Student: The target is a DUF1330 domain-containing protein from Phycisphaerales: MTQSRFELLVGLHVTDQDVYATYRKMMMPILEKYKGSFTYDFAVDQNFTSGAEHPINRLFVITFPDEQGRSQFFNDPDYKQVREKWFNPAVAGATIISSWITT

The starting nanobody, numbered sequentially along its chain, is: QVQLQESGGGLVQAGDSLRLSCTTSGSISSIKAMGWFRQAPGEEREFGASISKGGSTNYADSVKGRFTISRDNAKNTVYLQMNSLKAEDTAVYYCAAARFYTNVYAEDYDYWGQGTQVTVSS

Folding the sequences together gives this model.
């Protein structure tokens, strides 16, 4: 049995910090259900060079046991309600910069 | 609501080209990205290509260099130009649209077309 993880580097344009903070609180139990977690999570002050089509002011690495675990999390009905209510109004842009498997 | 309609599928021989079209209608102002996915019989739906509202593109390795995604904003239409087709390209091709900027994951796409069959014979 491998102990590999599937990880994604994501950059966001957060436009409502309070609503986004609520999103994080509400999504964390659901993320943990699928054995997901954040391994890095940063506020970003300035974009000197970026390939994104929006500013990035939040940058994080989110991890799952595998790619299927990520898909199951995003398809969870409770998560979809949390995303619609709290993520969608707070975030004007989201970019997956890269993804990889850590062994 | 957003509706997507694919067209341009058909039967071709290996080495041929085909162009798929996807026209969007409805509440399209919220759409940030469009993509093409494909599904062969007995397989999972597979990412093919995506294009953002700003024109950035991404391709699966299996199609890179052979397929080109493009966009005509005036016609609300996204195209997939498929060159040098191979038998393994045989699949139902689905157009998809996303409210957020995501490239490769089907579950991140909010709206889907009904699909168009592409069959490549040798």
């Amino acid at each position: 049995m491998t102990q590999s993880r599937f990880e994604l580097l994501v950059g966001l344009h957060v436009t409502d910090q309070d609503v986004y903070a609520t999103y994080r609180k509400m999504m964390m139990p659901i993320l943990e259900k699928y054995k997901g977690s954040f391994t890095y999570d940063f506020a970003v002050d300035q974009n000197f060079t970026s390939g994104a089509e929006h500013p990035i002011n939040r940058l994080f690495v989110i991890t799952f046991p595998d790619e299927q675990g990520r898909s199951q999390f995003f398809n969870d009905p409770d998560y979809k309600q949390v995303r619609e209510k709290w993520f969608n109004p707070a975030v004007a842009g989201a970019t997956i910069i890269s993804s990889w498997i850590t062994t | 609501q957003v509706q997507l309609q694919e067209s341009g599928g058909g039967l071709v021989q290996a080495g041929d080209s085909l162009r798929l079209s996807c026209t969007t209608s409805g509440s399209i102002s919220s759409i940030k990205a469009m993509g093409w996915f494909r599904q062969a019989p007995g397989e999972e739906r597979e990412f093919g290509a995506s294009i953002s509202k700003g024109g950035s593109t991404n391709y699966a390795d299996s199609v890179k260099g052979r397929f080109t995604i493009s966009r005509d904003n005036a016609k609300n239409t996204v195209y997939l130009q498929m060159n040098s087709l191979k038998a393994e390209d045989t699949a139902v091709y689905y157009c998809a649209a996303a409210r957020f900027y995501t490239n490769v994951y089907a579950e991140d796409y909010d709206y889907w077309g009904q699909g168009t069959q592409v069959t490549v014979s040798s």

How does it sit?

Tutor: Mainly through CDR2 and CDR3. In CDR2, S52, S56 and the backbone of G54 hydrogen-bond to target E53. In CDR3, F100 rests against target F87, N88 and V91, and Y105 against target F6, E67, R70 and I96. Binder R99 forms a salt bridge with target E84, while binder E107 and D108 both pair with target R70. All structures and effects on binding here are computed by a prediction model, not measured.

Student: What happens with G54S and Y101H together?

Tutor: Predicted affinity decreases. Binder G54 bonds to target E53 through its backbone, and Y101 only grazes target A94, T95 and I96. The mutant has no reliable placement, so its contacts cannot show which edit matters.

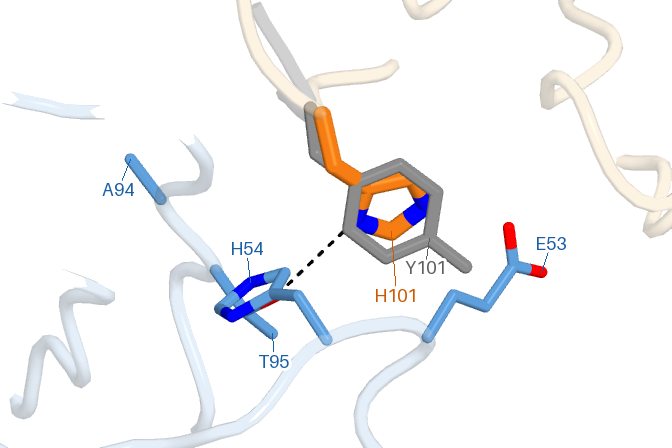
Y101H near target E53, H54, A94 and T95, with the old side chain gray, the new one orange and target residues blue. Here and below, any dashes link polar atoms that lie close in one sampled model; the discussion ignores those that don't recur across predictions.

Student: And R99Y with T102I?

Tutor: Predicted affinity is lower. Tyrosine cannot reproduce R99's salt bridge to target E84, whereas T102 has no lasting contact to lose. The missing charge may matter, but the edits come together and the binding position is uncertain.

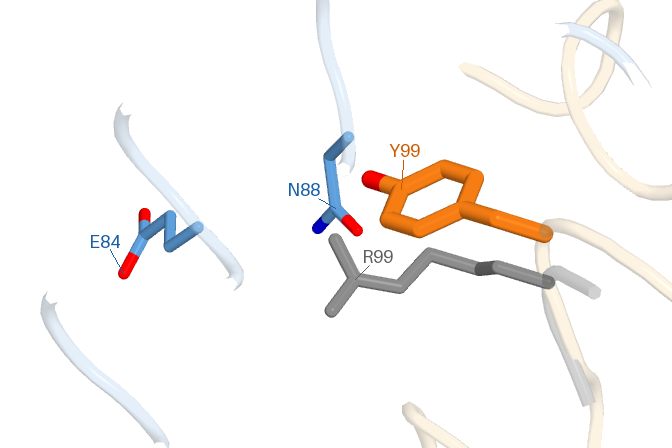
R99Y with target E84 and N88.

Student: How about Y101W and Y105R?

Tutor: Here too, predicted affinity drops. The mutant's pose is unresolved. Tryptophan enlarges a lightly engaged ring, while arginine replaces a well-packed one and could bring positive charge close to target R70.

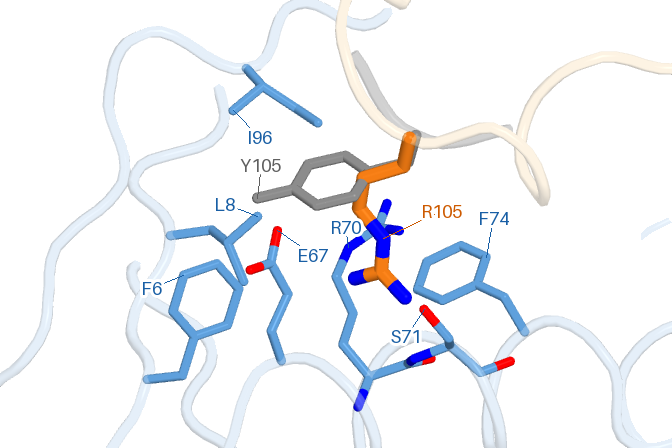
Y105R, laid onto the working design's pose, with target F6, E67, R70 and I96.

Student: What about G54Y with G55D in CDR2?

Tutor: They lower predicted affinity. Both glycines lie by target E53, G54 bonding to it and G55 just brushing it. The model cannot place the mutant convincingly. Side chains might strain this turn, and aspartate might repel the glutamate.

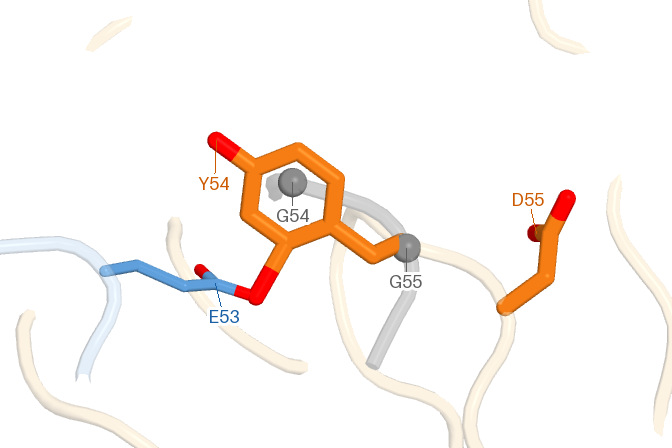
G54Y and G55D with target E53.

Student: And G54H paired with Y101N?

Tutor: Predicted affinity falls, and no dependable pose emerges. Histidine could disturb the backbone bond to target E53, while asparagine removes the ring beside the target's strand. Either could be responsible.

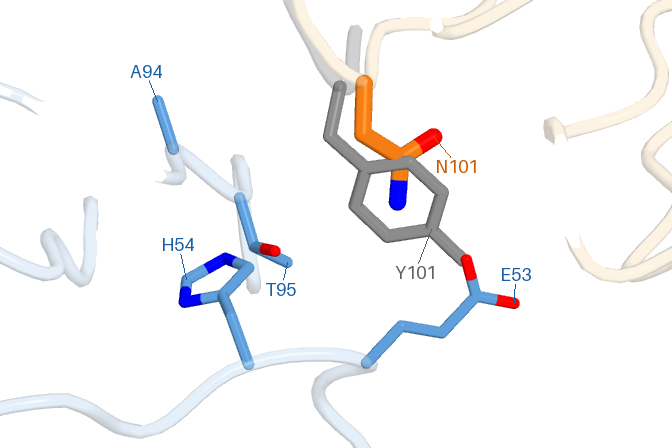
Y101N with target E53, H54, A94 and T95.

Student: What do Y101S and Y105S do?

Tutor: The mutant has lower predicted affinity. Its placement is unclear, but serine keeps only a hydroxyl, without the broad ring that Y105 lays against target F6 and I96.

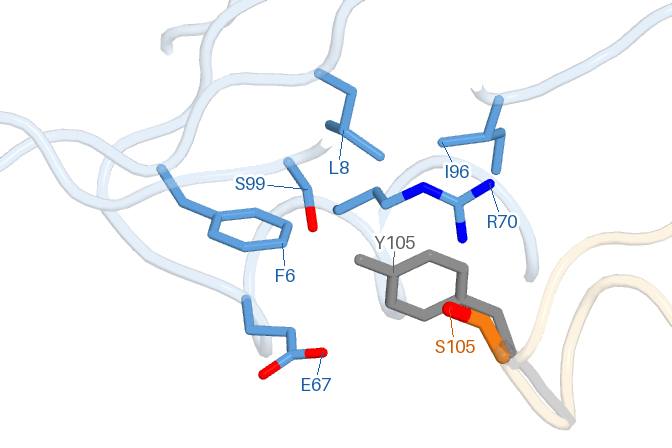
Y105S, laid onto the working design's pose, with target F6, L8, R70 and I96.

Student: What about K53N alone?

Tutor: Predicted affinity is essentially unchanged. Lysine and asparagine both make only glancing contact with target E53, suggesting that this positive charge contributes little. The edit is not kept.

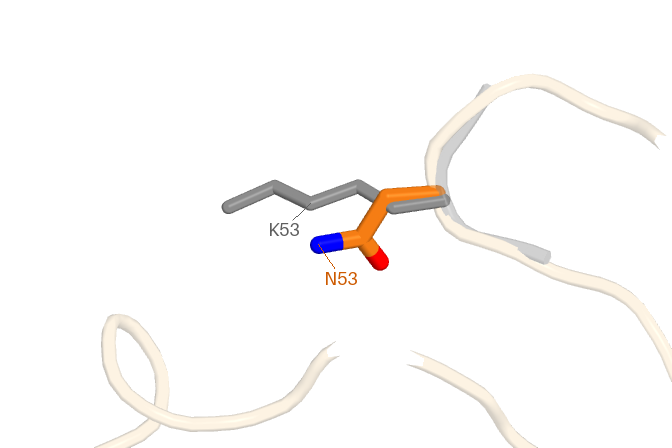
K53N, with no target residue close enough to be drawn.

Student: And G55S?

Tutor: Predicted affinity decreases. Binder G55 scarcely reaches target E53, yet the mutant cannot be positioned with confidence. Contacts don't explain this; perhaps the turn needs backbone angles that glycine adopts most easily.

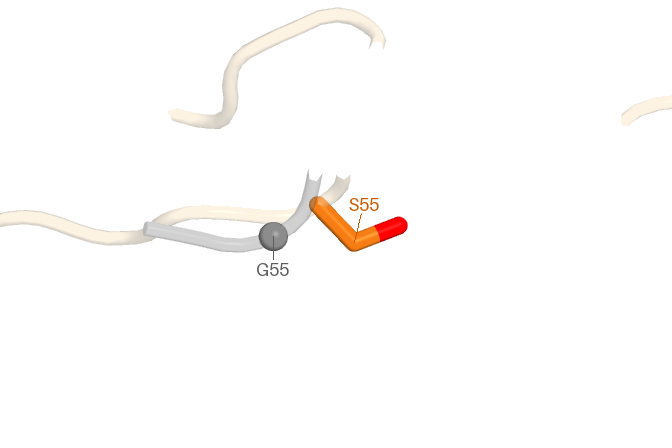
G55S, with no target residue near enough to be drawn.

Student: How does K32H with F100P fare?

Tutor: Its predicted affinity is lower. K32, in CDR1, merely skims target A92, while F100 covers target F87, N88 and V91. Proline removes that aromatic surface and constrains the backbone, a plausible but unisolated cause of the uncertain pose.

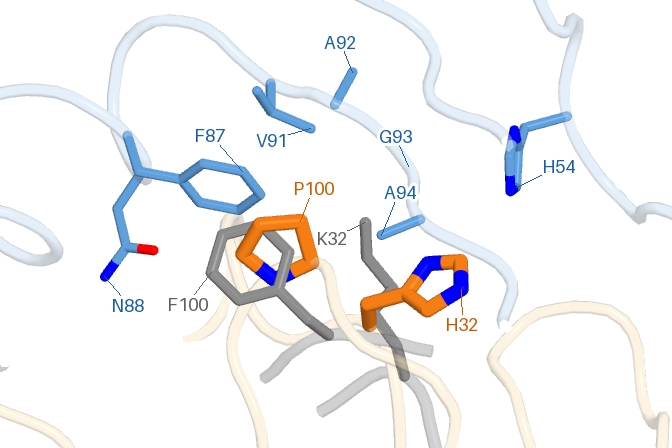
F100P and K32H with target F87, N88, V91 and A92.

Student: And G55A with Y105T?

Tutor: Predicted affinity goes down, with no trustworthy placement. Alanine restricts the turn beside target E53, and threonine is probably too short to replace tyrosine's packing.

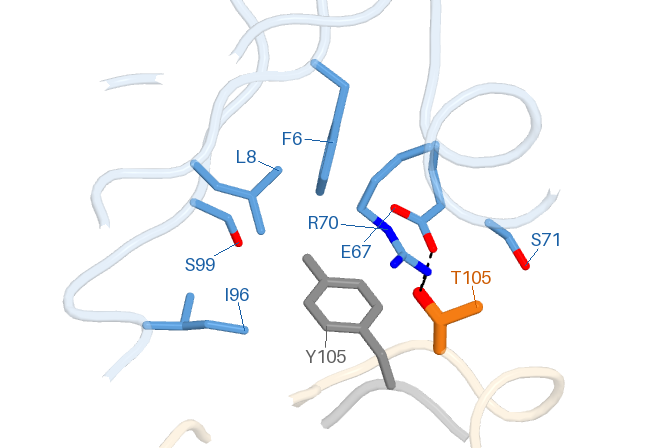
Y105T with target F6, L8, R70 and I96.

Student: What does Y105D do by itself?

Tutor: It lowers predicted affinity, so changing this position alone is enough. The pose is unsettled. A short, charged aspartate presumably suits the hydrophobic target residues F6 and I96 poorly.

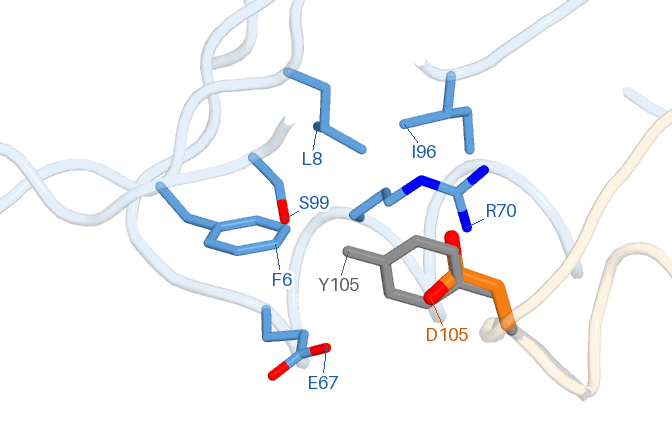
Y105D, laid onto the working design's pose, with target F6, E67, R70 and I96.

Student: And Y105H?

Tutor: Predicted affinity is again lower, and the model finds no firm pose. Histidine is aromatic but smaller and more polar, suggesting that this patch needs more than just a ring.

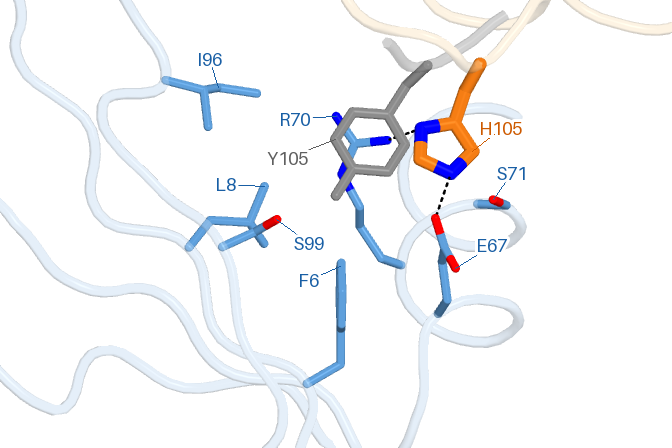
Y105H with target F6, L8, R70 and I96.

Student: What about E107I?

Tutor: Predicted affinity decreases. Besides pairing with target R70, E107 hydrogen-bonds to S71 and lies against F74 on that helix. Isoleucine can make neither polar bond, which may explain why the placement becomes doubtful.

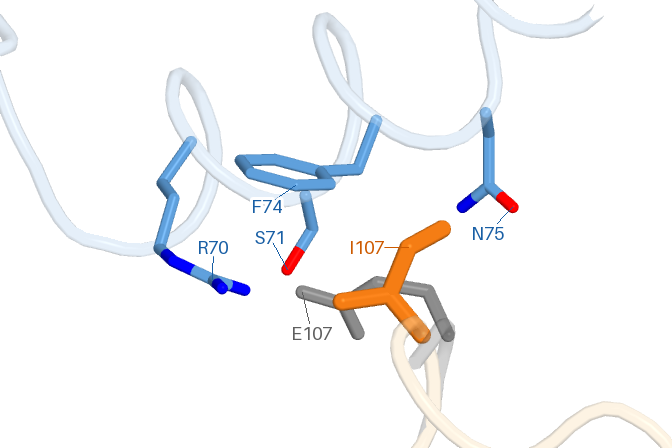
E107I, laid onto the working design's pose, with target R70, S71, F74 and N75.

Student: And S52K with Y105P?

Tutor: The pair gives lower predicted affinity. Lysine replaces the short hydroxyl bonded to target E53, and proline removes the ring from the F6 and I96 patch. No clear pose shows whether lysine finds a partner. The starting nanobody remains the working design.

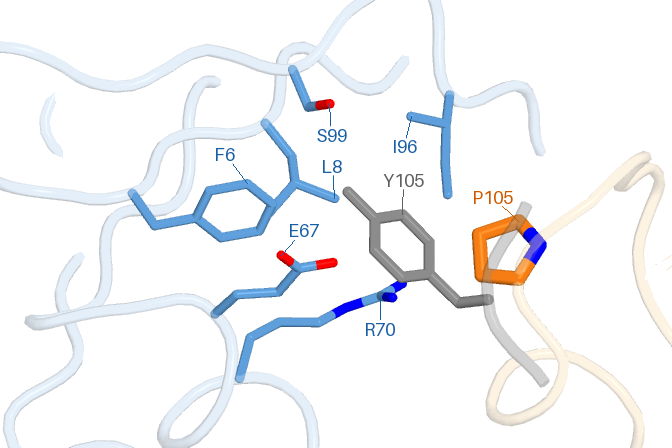
Y105P with target F6, L8, R70 and I96.

Student: What happens with T102S?

Tutor: Predicted affinity increases, making this the working design. Neither threonine nor serine holds a consistent target contact, and binder S52 loses its hydrogen bond to target E53, so contacts don't explain the gain. Removing threonine's methyl may let CDR3 settle more easily.

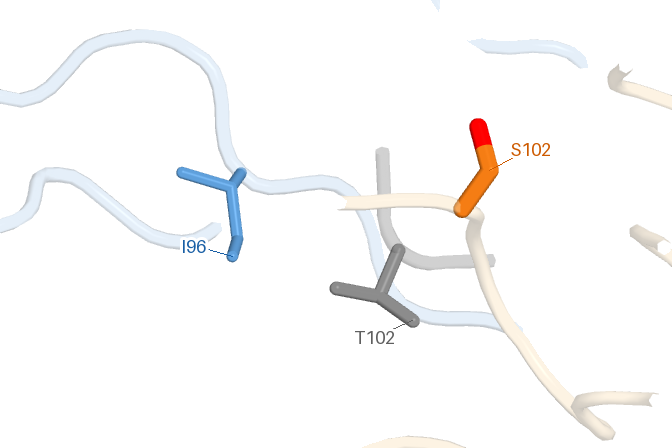
T102S with target I96.

Student: And F100W with D108L on top of that?

Tutor: Predicted affinity is much higher, and both edits carry forward. In the previous design, F100 touches target F87, N88, V91, G93 and A94. Tryptophan keeps F87 and A94 and trades the others for V10, T95 and I96. L108 gives up aspartate's salt bridge to target R70 but still rests on F74, a natural partner for leucine.

The pose also shifts. Binder Y101 moves its packing from target A94 and I96 to E53 and H54, binder S52 regains its bond to target E53, and binder Y105 loses a hydrogen bond to target E67. Better hydrophobic burial is a reasonable inference, but neither edit can be credited alone.

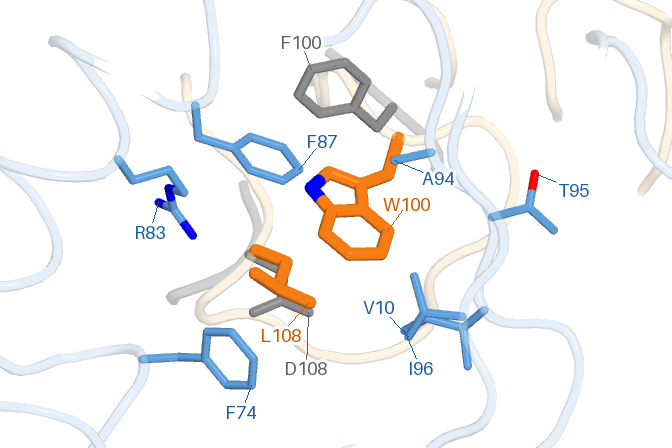
F100W and D108L with target V10, F74, F87, A94, T95 and I96.

Student: What about adding I28T and S56K?

Tutor: Predicted affinity rises, and both join the working design. Position 28, in CDR1, has no persistent target contact either way. S56 by now only brushes target E53, whereas the longer lysine lies along it and hydrogen-bonds to the backbone of target G51. Binder E107 also recovers a hydrogen bond to target S71 and gains contact with N75. Lysine's reach may help, though its effect isn't isolated.

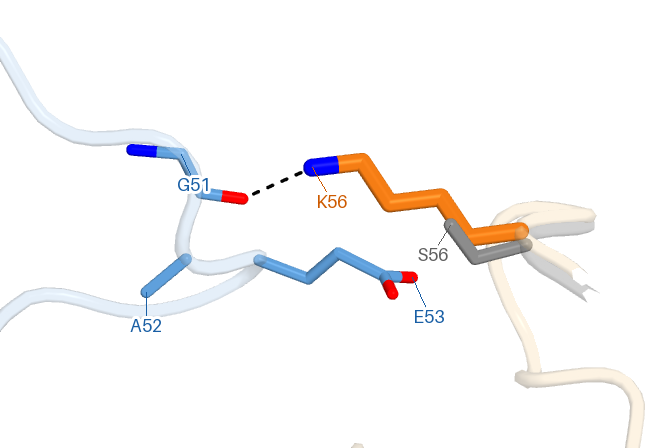
S56K with target G51, A52 and E53.

Student: Which design is best overall?

Tutor: The one carrying I28T, S56K, F100W, T102S and D108L, with a confidently modelled interface and far higher predicted affinity than the start. Its sequence is: QVQLQESGGGLVQAGDSLRLSCTTSGSTSSIKAMGWFRQAPGEEREFGASISKGGKTNYADSVKGRFTISRDNAKNTVYLQMNSLKAEDTAVYYCAAARWYSNVYAELYDYWGQGTQVTVSS

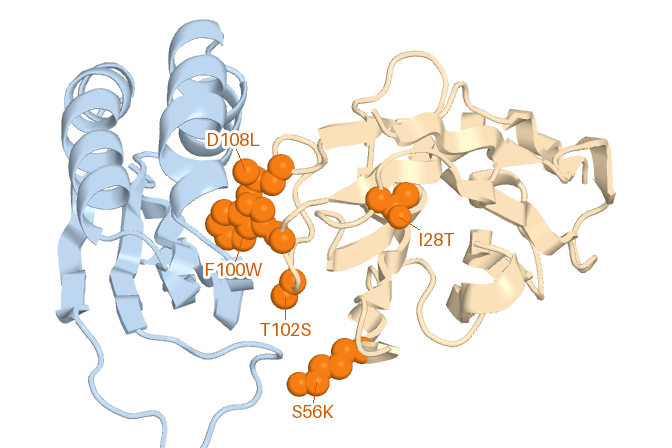
The final complex, with the target pale blue, the binder pale orange and side chains that differ from the start as orange spheres.

Student: So what does this target want from a binder?

Tutor: The predictions favor a CDR3 that runs along the target's strand, with binder Y101 and S102 making backbone hydrogen bonds to target A94 and I96. Large aromatics flank that stretch: W100 against target V10, F87 and I96, and Y105 against target F6, L8, R70 and I96, also hydrogen-bonding to target S99.

On the helices, they favor glutamate at binder 107 for target R70 and S71, with leucine at 108, supported only alongside W100, against target F74. Binder D110 pairs with target R83. In CDR2, S52, the G54 backbone and K56 gather around target E53, while position 53 tolerates asparagine.

They argue against replacing Y105 with smaller or charged residues, making 107 hydrophobic, or giving G55 a side chain. Keeping G54, R99 and Y101 is prudent but less certain, since those change only alongside other edits.